Scientist: The target is interleukin-1 from Jaculus jaculus, with this sequence: MCSLPMARYYIIKDADQKSLYIRDGHLLVGDPDSDNCSAEKICVLPNRGLDRTKVPIFLGIQGGSRCLACVKTREGPSLQLEDVNIEDLYKGGEQATRFTFFQSSLGSAFRLEAAAFPGWFLCGPSEPQQPVQLTKDSEPLAHTEFYFEQSR

The starting binder is: QAEEIFEELEDIKFDIEELFGGSEGLEEFRILFNKLQLIFVKLYWAYEDLEEAESEEEEEELEEEYERIEEKFESVAEEILELIEEKLQ

The predicted pose of the binder on its target:
């Protein structure tokens, strides 16, 4: 059965109005115009296999053909982009924990906690035009607050 | 129904942000819209679960959950509309 006819798409910005965008295959936070790029339309679909009280979602790029993944490296939890179709994650019925973020509100913003690494959140570094990352620092003053703007 | 309401409210949010950017009341709108967005996701899940129910017992249980979430959605949507009405006066 088709669950959702279309995923919802958002432009995601941080508290400094910097946007998520793609340059040379990397997901960056900054001013896309400075790199002759456009803000990336982030594809969002729910993970139906996890605790729904925490709002588990998948985050896709390039039309959902690649997804954000949280993996363990020698340096700790790290964010990577994997060539997995977001709709296949949704339809597969498997727990896809490494692709899952828990979306929660913090005031007028959202935070995105890695389901695979509790206490680690999606963040943008303080310097612009740098890759989006995972951080354990959950302080709201910085880099873990994001705003979802409907893509028209 | 809820999908149509949600999309209409997002259109209104866009117009309000454009018209009243920098307004001291804008934060209150954003908090409520964020709350609504999260409830909408839960409502969409509940709707799909109901569509996939395999027995009358499961269907009845899922319908009750859907209605519970729908009531929360409608309550927040009304709160947003009341806030908009207040600001336009």
């Amino acid at each position: 059965m088709c669950s959702l006819p279309m995923a919802r798409y958002y432009i995601i910005k941080d508290a400094d109005q910097k946007s998520l965008y793609i340059r040379d295959g990397h997901l960056l936070v900054g001013d896309p115009d400075s790199d002759n790029c456009s803000a990336e339309k982030i594809c969002v679909l729910p993970n139906r296999g996890l605790d729904r009280t925490k709002v588990p979602i998948f985050l896709g790029i390039q039309g959902g053909s690649r997804c954000l993944a949280c993996v363990k490296t020698r340096e700790g939890p790290s964010l990577q982009l994997e060539d997995v179709n977001i709709e296949d994650l949704y339809k597969g019925g498997e727990q896809a924990t490494r692709f899952t973020f828990f979306q929660s509100s913090l005031g007028s913003a959202f935070r995105l906690e890695a389901a695979a690494f509790p206490g680690w959140f999606l963040c943008g570094p303080s310097e612009p035009q740098q890759p989006v990352q995972l951080t354990k620092d959950s302080e709201p003053l910085a880099h873990t607050e994001f705003y979802f703007e409907q893509s028209r | 129904q809820a999908e149509e309401i949600f999309e209409e409210l997002e259109d209104i949010k866009f117009d309000i942000e454009e018209l009243f950017g920098g307004s001291e009341g804008l934060e209150e709108f954003r908090i409520l819209f964020n709350k609504l967005q999260l409830i909408f996701v839960k409502l969409y899940w509940a709707y799909e679960d109901l569509e996939e129910a395999e027995s009358e017992e499961e269907e009845e249980e899922l319908e009750e959950e859907y209605e519970r979430i729908e009531e929360k959605f409608e309550s927040v949507a009304e709160e947003i509309l009341e806030l908009i009405e207040e600001k336009l006066q």

All structures and binding effects discussed here are computed predictions, not measurements.

In the first variant, what do Y44E and W45L do to the binder?

Colleague: Predicted affinity increases greatly. Binder L45 keeps the tryptophan's contacts with target P46, R48, R52 and P56, giving up V55, while E44 settles against target P5, which the tyrosine only grazes. Binder Y47 also gains a hydrogen bond to the backbone of target C2. Smaller side chains may let this helix sit closer, though neither replacement can be credited alone. This variant becomes the reference, the design we build on and compare against.

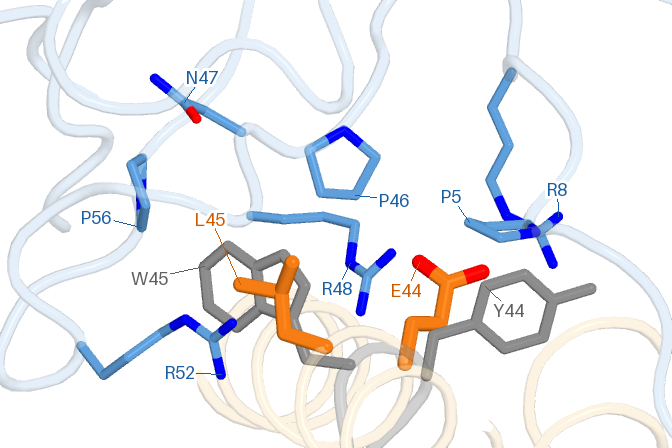
W45L and Y44E near target P5, P46, R48 and R52, with old side chains in gray, new ones in orange and target residues in blue. Throughout, dashed lines are the polar contacts of just the one model drawn; the text follows the consensus of the predictions, so the two can differ.

Scientist: What about N34H with E52L?

Colleague: That is predicted to bind far worse, with no reliable placement on the target. In the reference, binder N34 hydrogen-bonds to the backbone of target S108 and touches F110, while binder E52 forms a salt bridge with target R48. Histidine may not fit the asparagine's bonding geometry, and leucine cannot pair with a charge. Either could be responsible.

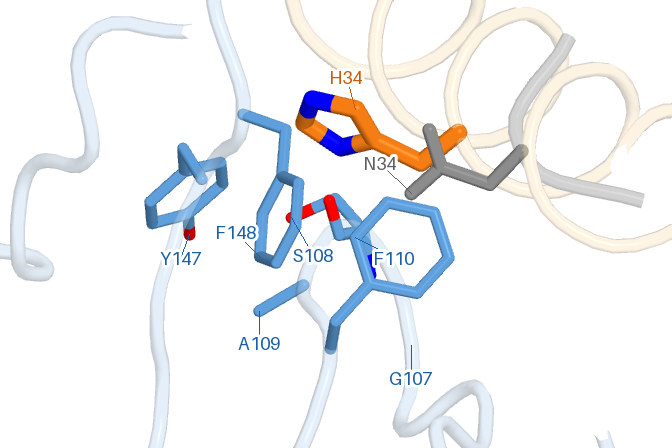
N34H beside target G107, S108 and F110.

Scientist: And L38W together with I80L?

Colleague: The variant ranks far worse, and its binding position is uncertain. Binder L38 normally nestles among target V55, Q103, S104 and F110, where tryptophan is plausibly too large. Binder I80 lies away from the interface, but an effect of its replacement on the fold can't be excluded.

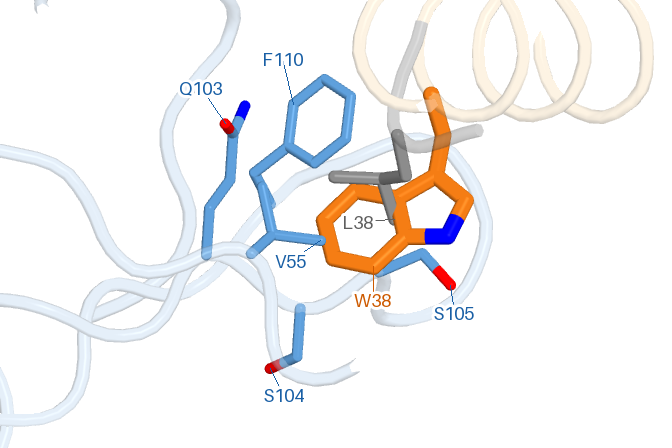
L38W among target V55, Q103, S104 and F110.

Scientist: How do Y47E and E48R fare?

Colleague: Predicted affinity is about unchanged, so the reference stays. Binder position 47 loses its hold on target C2. The arginine at binder 48 still lies against target R48, but the salt bridge and the contact with target P5 are gone. Those interactions appear dispensable in this setting.

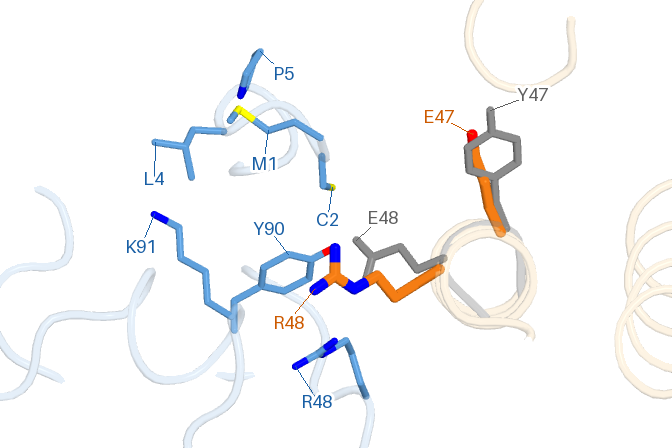
E48R and Y47E near target C2, P5 and R48.

Scientist: Suppose we combine E7R, Q37I and E51F.

Colleague: It ranks about the same, and we keep none of them. Binder R7 puts a positive charge near target R8 in place of a salt bridge, I37 touches target F110 as the glutamine does, and F51 makes no lasting contact. The tolerated reversal suggests that the charge at binder 7 matters little, unless other changes offset it.

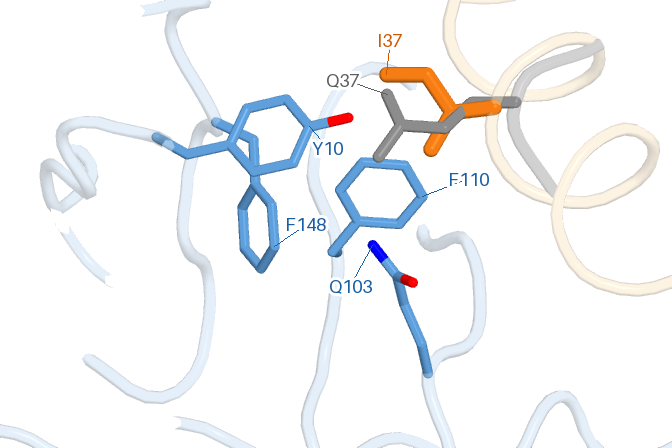
Q37I near target Y10, F110 and F148.

Scientist: What happens with E44A and A46L?

Colleague: The predicted effect is negative. Alanine at binder 44 no longer reaches target P5, and binder Y47 lets go of target C2. Binder L46 makes fuller contact with target R52, but the pair still loses ground. Shortening 44 may be the cost, or the larger 46 may nudge the helix.

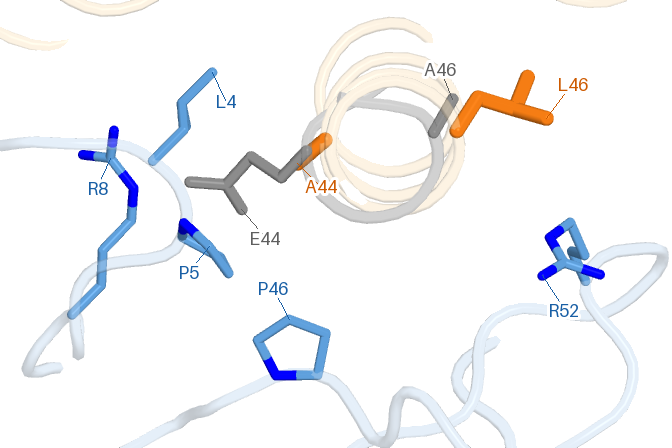
E44A and A46L near target P5, R8 and R52.

Scientist: Next, E7N, Q37M and V41F?

Colleague: This is expected to be a stronger binder, and it becomes the reference. Where binder V41 touches just target V55, phenylalanine also reaches V44, P46, I57 and Q103. Binder M37 adds target Y10 to the existing F110 contact, and N7 trades the salt bridge with target R8 for a hydrogen bond. Fuller coverage of this largely hydrophobic surface is a likely explanation, although the replacements aren't separated. The gain comes even as binder E48 loses its salt bridge and Y47 its hydrogen bond.

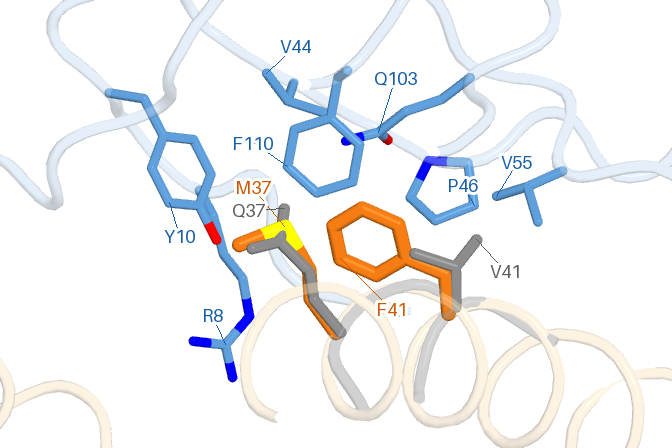
V41F and Q37M against target Y10, V44, P46, V55 and F110.

Scientist: Do L19K and Y47E make a difference?

Colleague: The predicted effect is neutral, so we leave them out. Neither binder position engages the target consistently, before or after, which probably explains why both accept a charge.

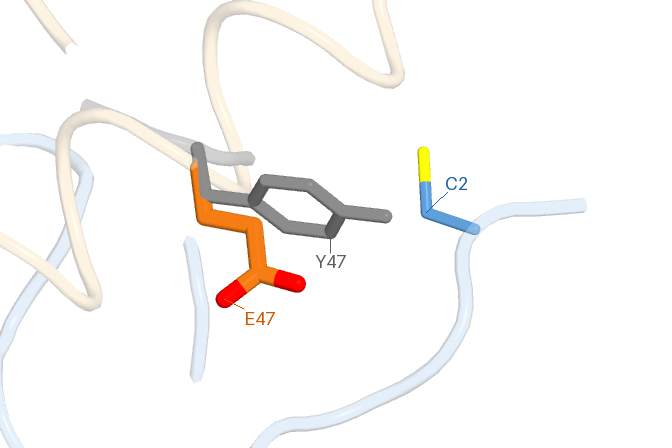
Y47E near target C2.

Scientist: What about tyrosines, K42Y and L45Y?

Colleague: Predicted affinity decreases sharply. Binder Y42 adds target R52 to its V55 contact. Binder Y45 keeps target P46 but leaves R48 and R52 for P5, L45 and Y90, while binder L38 loses target S104. The rings find new partners, but their bulk may push the helix out of its preferred seat.

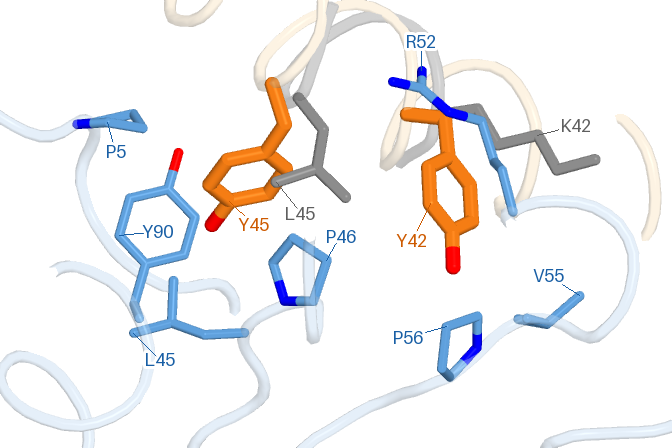
L45Y and K42Y near target P46, R52, V55 and Y90, with the old binder laid onto the new pose.

Scientist: And E27M with Y47L?

Colleague: The variant ranks level with the reference, which stays. Binder M27 rests against target S108 instead of hydrogen-bonding to it, and position 47 remains out of contact. That hydrogen bond seems replaceable.

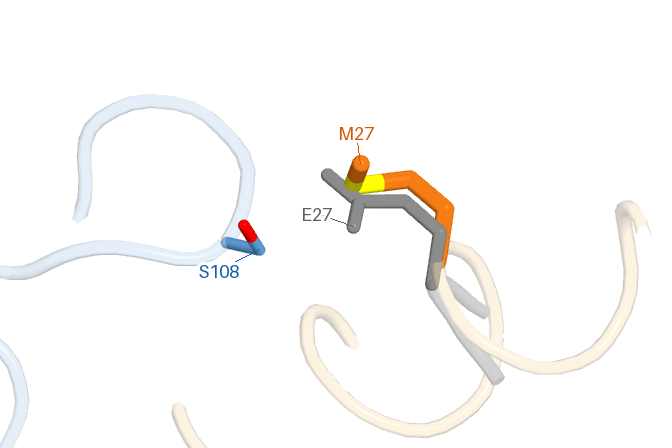
E27M beside target S108.

Scientist: How about N7D and E51K?

Colleague: Predicted binding hardly changes, and neither is kept. Binder D7 restores a salt bridge to target R8, while K51 gives up contact with target C2 and only brushes S3. Again, the charge at binder 7 has no evident effect.

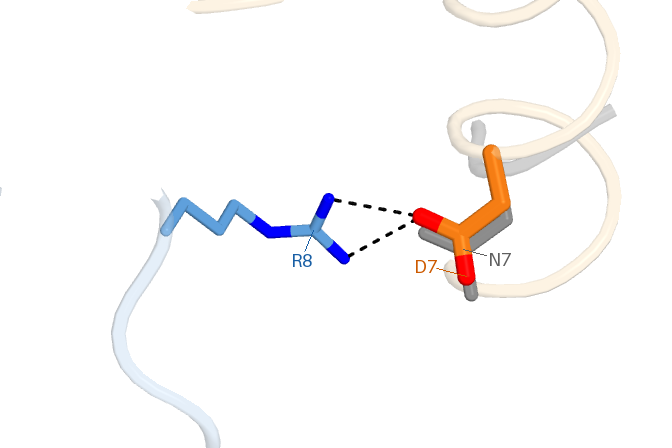
N7D beside target R8.

Scientist: What do F6H, E27P and L45N do together?

Colleague: They give what is expected to be a much weaker binder, without a dependable model of the complex. In the reference, binder F6 leans on target R8, E27 bonds to target S108, and L45 covers target P46, R48 and R52. Histidine and asparagine make hydrophobic contact points more polar, and proline can disrupt a helix, so there are several possible causes.

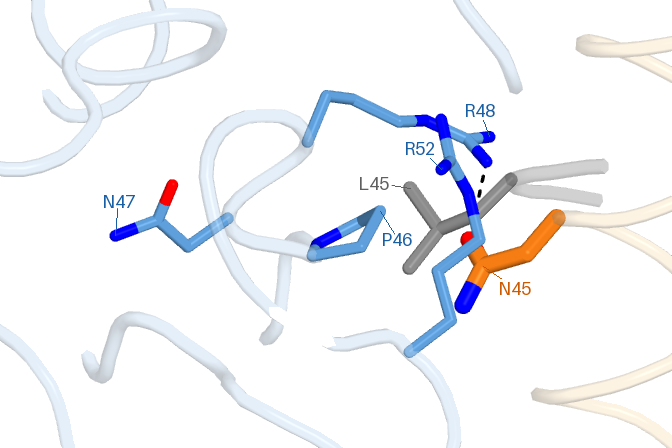
L45N near target P46, R48 and R52.

Scientist: Then L38F with E48Q?

Colleague: It is predicted to bind far worse. Binder F38 keeps target V55, S104 and F110 but swaps Q103 for S105, and Q48 loses target P5. More tellingly, binder F41 comes away from target V44, P46 and I57. A ring at 38 may displace its neighbour on the next helical turn. That fits the tryptophan variant, though neither tests position 38 alone.

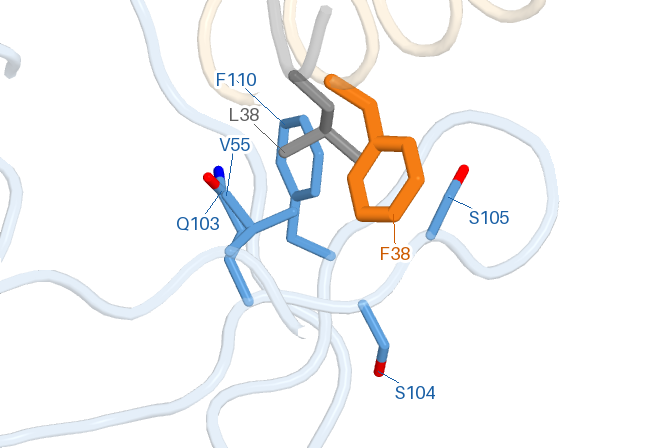
L38F among target V55, Q103, S105 and F110.

Scientist: What is the effect of L45I and E48K?

Colleague: Predicted affinity holds about steady, and the reference is retained. Binder I45 keeps target P46 and R48, exchanging R52 for P56, so a similarly sized aliphatic side chain seems to serve. Binder K48 loses target P5 but stays against target R48 despite their like charges, as arginine does.

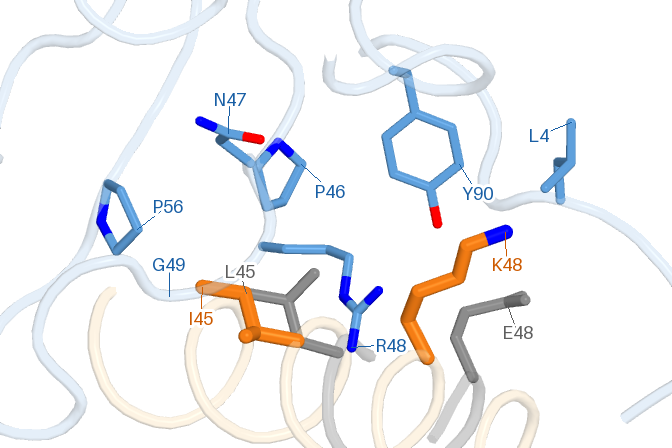
L45I and E48K near target P46, R48 and P56.

Scientist: And the combination F6Y, M37I and F41H?

Colleague: The predicted effect is strongly negative, and the binder has no well-defined docking position. The replacements alter binder F6 against target R8, M37 against target Y10 and F110, and F41 against the patch around target V55 and I57. Isoleucine at 37 is tolerated in an earlier variant, so a polar histidine on that hydrophobic patch is my main suspect, though unproven.

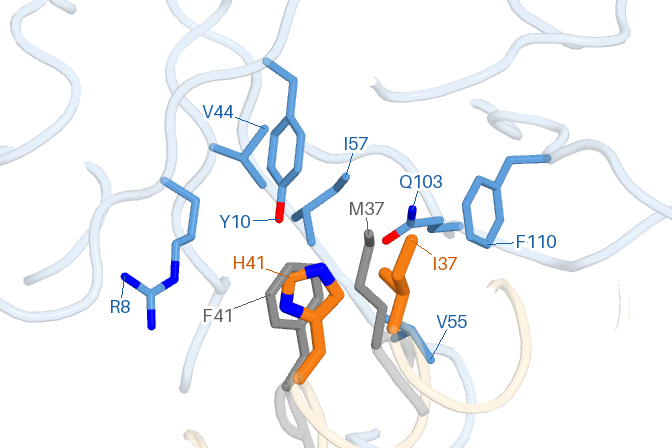
F41H and M37I near target Y10, V55, I57 and F110.

Scientist: What about F33L and E64K?

Colleague: This variant is predicted to bind better and becomes the reference. Neither binder position contacts the target, before or after. Elsewhere, binder E44 gains target M6 and a salt bridge to R8, and binder N7 bonds to target Q150. Meanwhile binder F6 and E10 release target R8, and E10 loses its bond to target Y10. The helices may shift a little, but the contacts don't show how these replacements cause that.

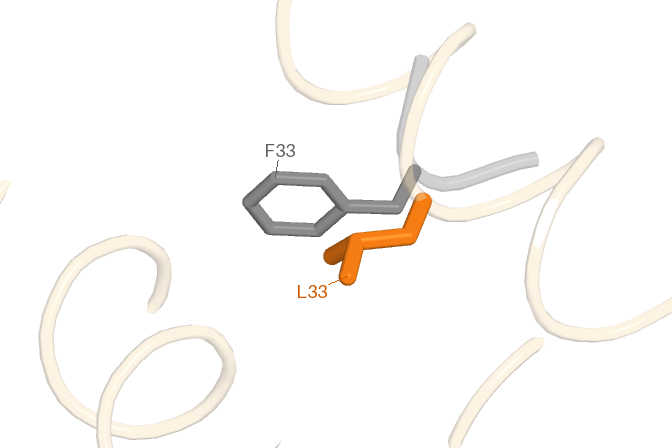
F33L, with no target residue close enough to be drawn.

Scientist: How does E48H do with E51K?

Colleague: It ranks far worse. In this reference, binder E48 forms a salt bridge with target R48 and a hydrogen bond with Y90. Histidine keeps Y90 but loses R48, and position 51 is out of contact either way. Binder F41 also loses target P46, L45 loses target M6, and D49 loses its bridge to target R48.

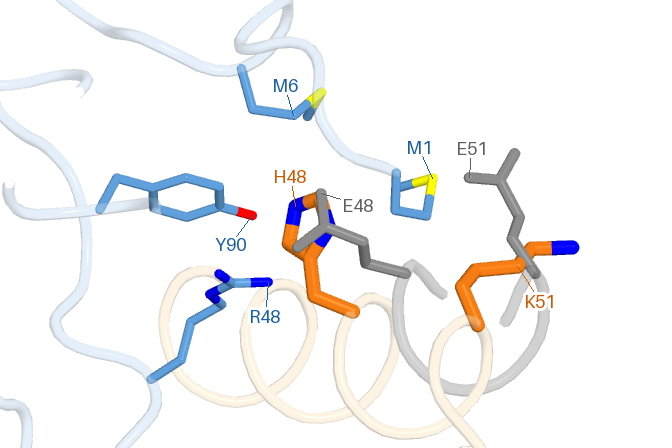
E48H and E51K near target M6, R48 and Y90.

Scientist: And E48H paired with E59Y?

Colleague: Predicted affinity again decreases steeply. Binder H48 holds target Y90 and touches L4 but misses R48, while Y59 stays clear of the target. Binder F41 again loses target P46, and M37 and N7 lose target F148 and Q150. As the shared replacement, histidine is the likely cause. Charge alone is a doubtful explanation, since arginine and lysine are tolerated in earlier references. Those long, flexible chains stay against target R48, whereas the ring may unsettle the helix.

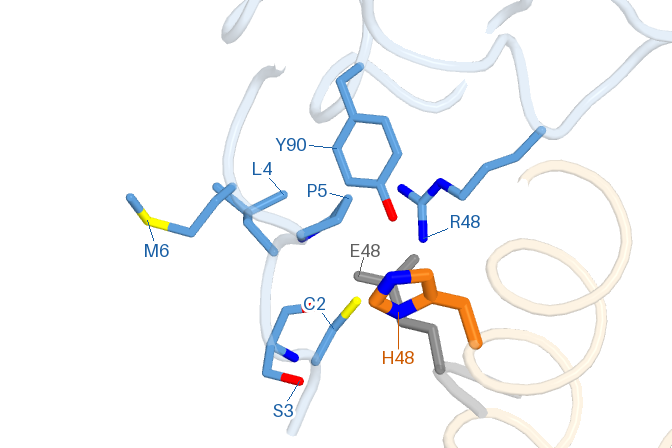
E48H near target L4, R48 and Y90.

Scientist: Which design comes out best overall?

Colleague: The one carrying E7N, F33L, Q37M, V41F, Y44E, W45L and E64K. It is predicted to bind far better than the start, with a confidently modelled interface. Its sequence is: QAEEIFNELEDIKFDIEELFGGSEGLEEFRILLNKLMLIFFKLELAYEDLEEAESEEEEEELEKEYERIEEKFESVAEEILELIEEKLQ

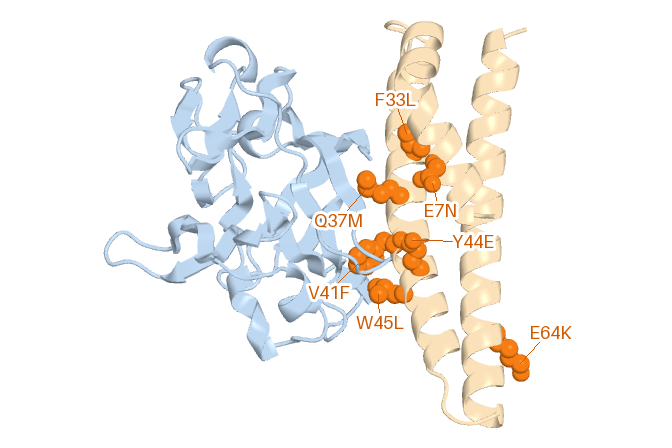
The whole final complex, with the target in pale blue, the binder in pale orange and side chains that differ from the start as orange spheres.

Scientist: So what does this target want from a binder?

Colleague: The predictions favor a hydrophobic stripe along the binder's second helix. That means methionine at 37 against target Y10, F110 and F148, leucine at 38 against V55, Q103 and F110, phenylalanine at 41 over P46, V55 and I57, and leucine or isoleucine at 45 beside P46 and R48.

Around that stripe, they favor keeping binder N34 for the backbone of target S108 and E44 for target M6 and R8. Acidic residues at binder 48, 49 and 52 meet the basic patch of target R48, R52 and K91. Binder positions 7, 19, 47 and 51 appear permissive, and 27 accepts methionine.

The predictions argue against aromatic rings at binder 38 or 45 and histidine at 48. More tentatively, they disfavor histidine at 34 or 41, asparagine at 45, alanine at 44, leucine at 52 and proline at 27. Because the replacements come in combinations, each of these preferences is an inference.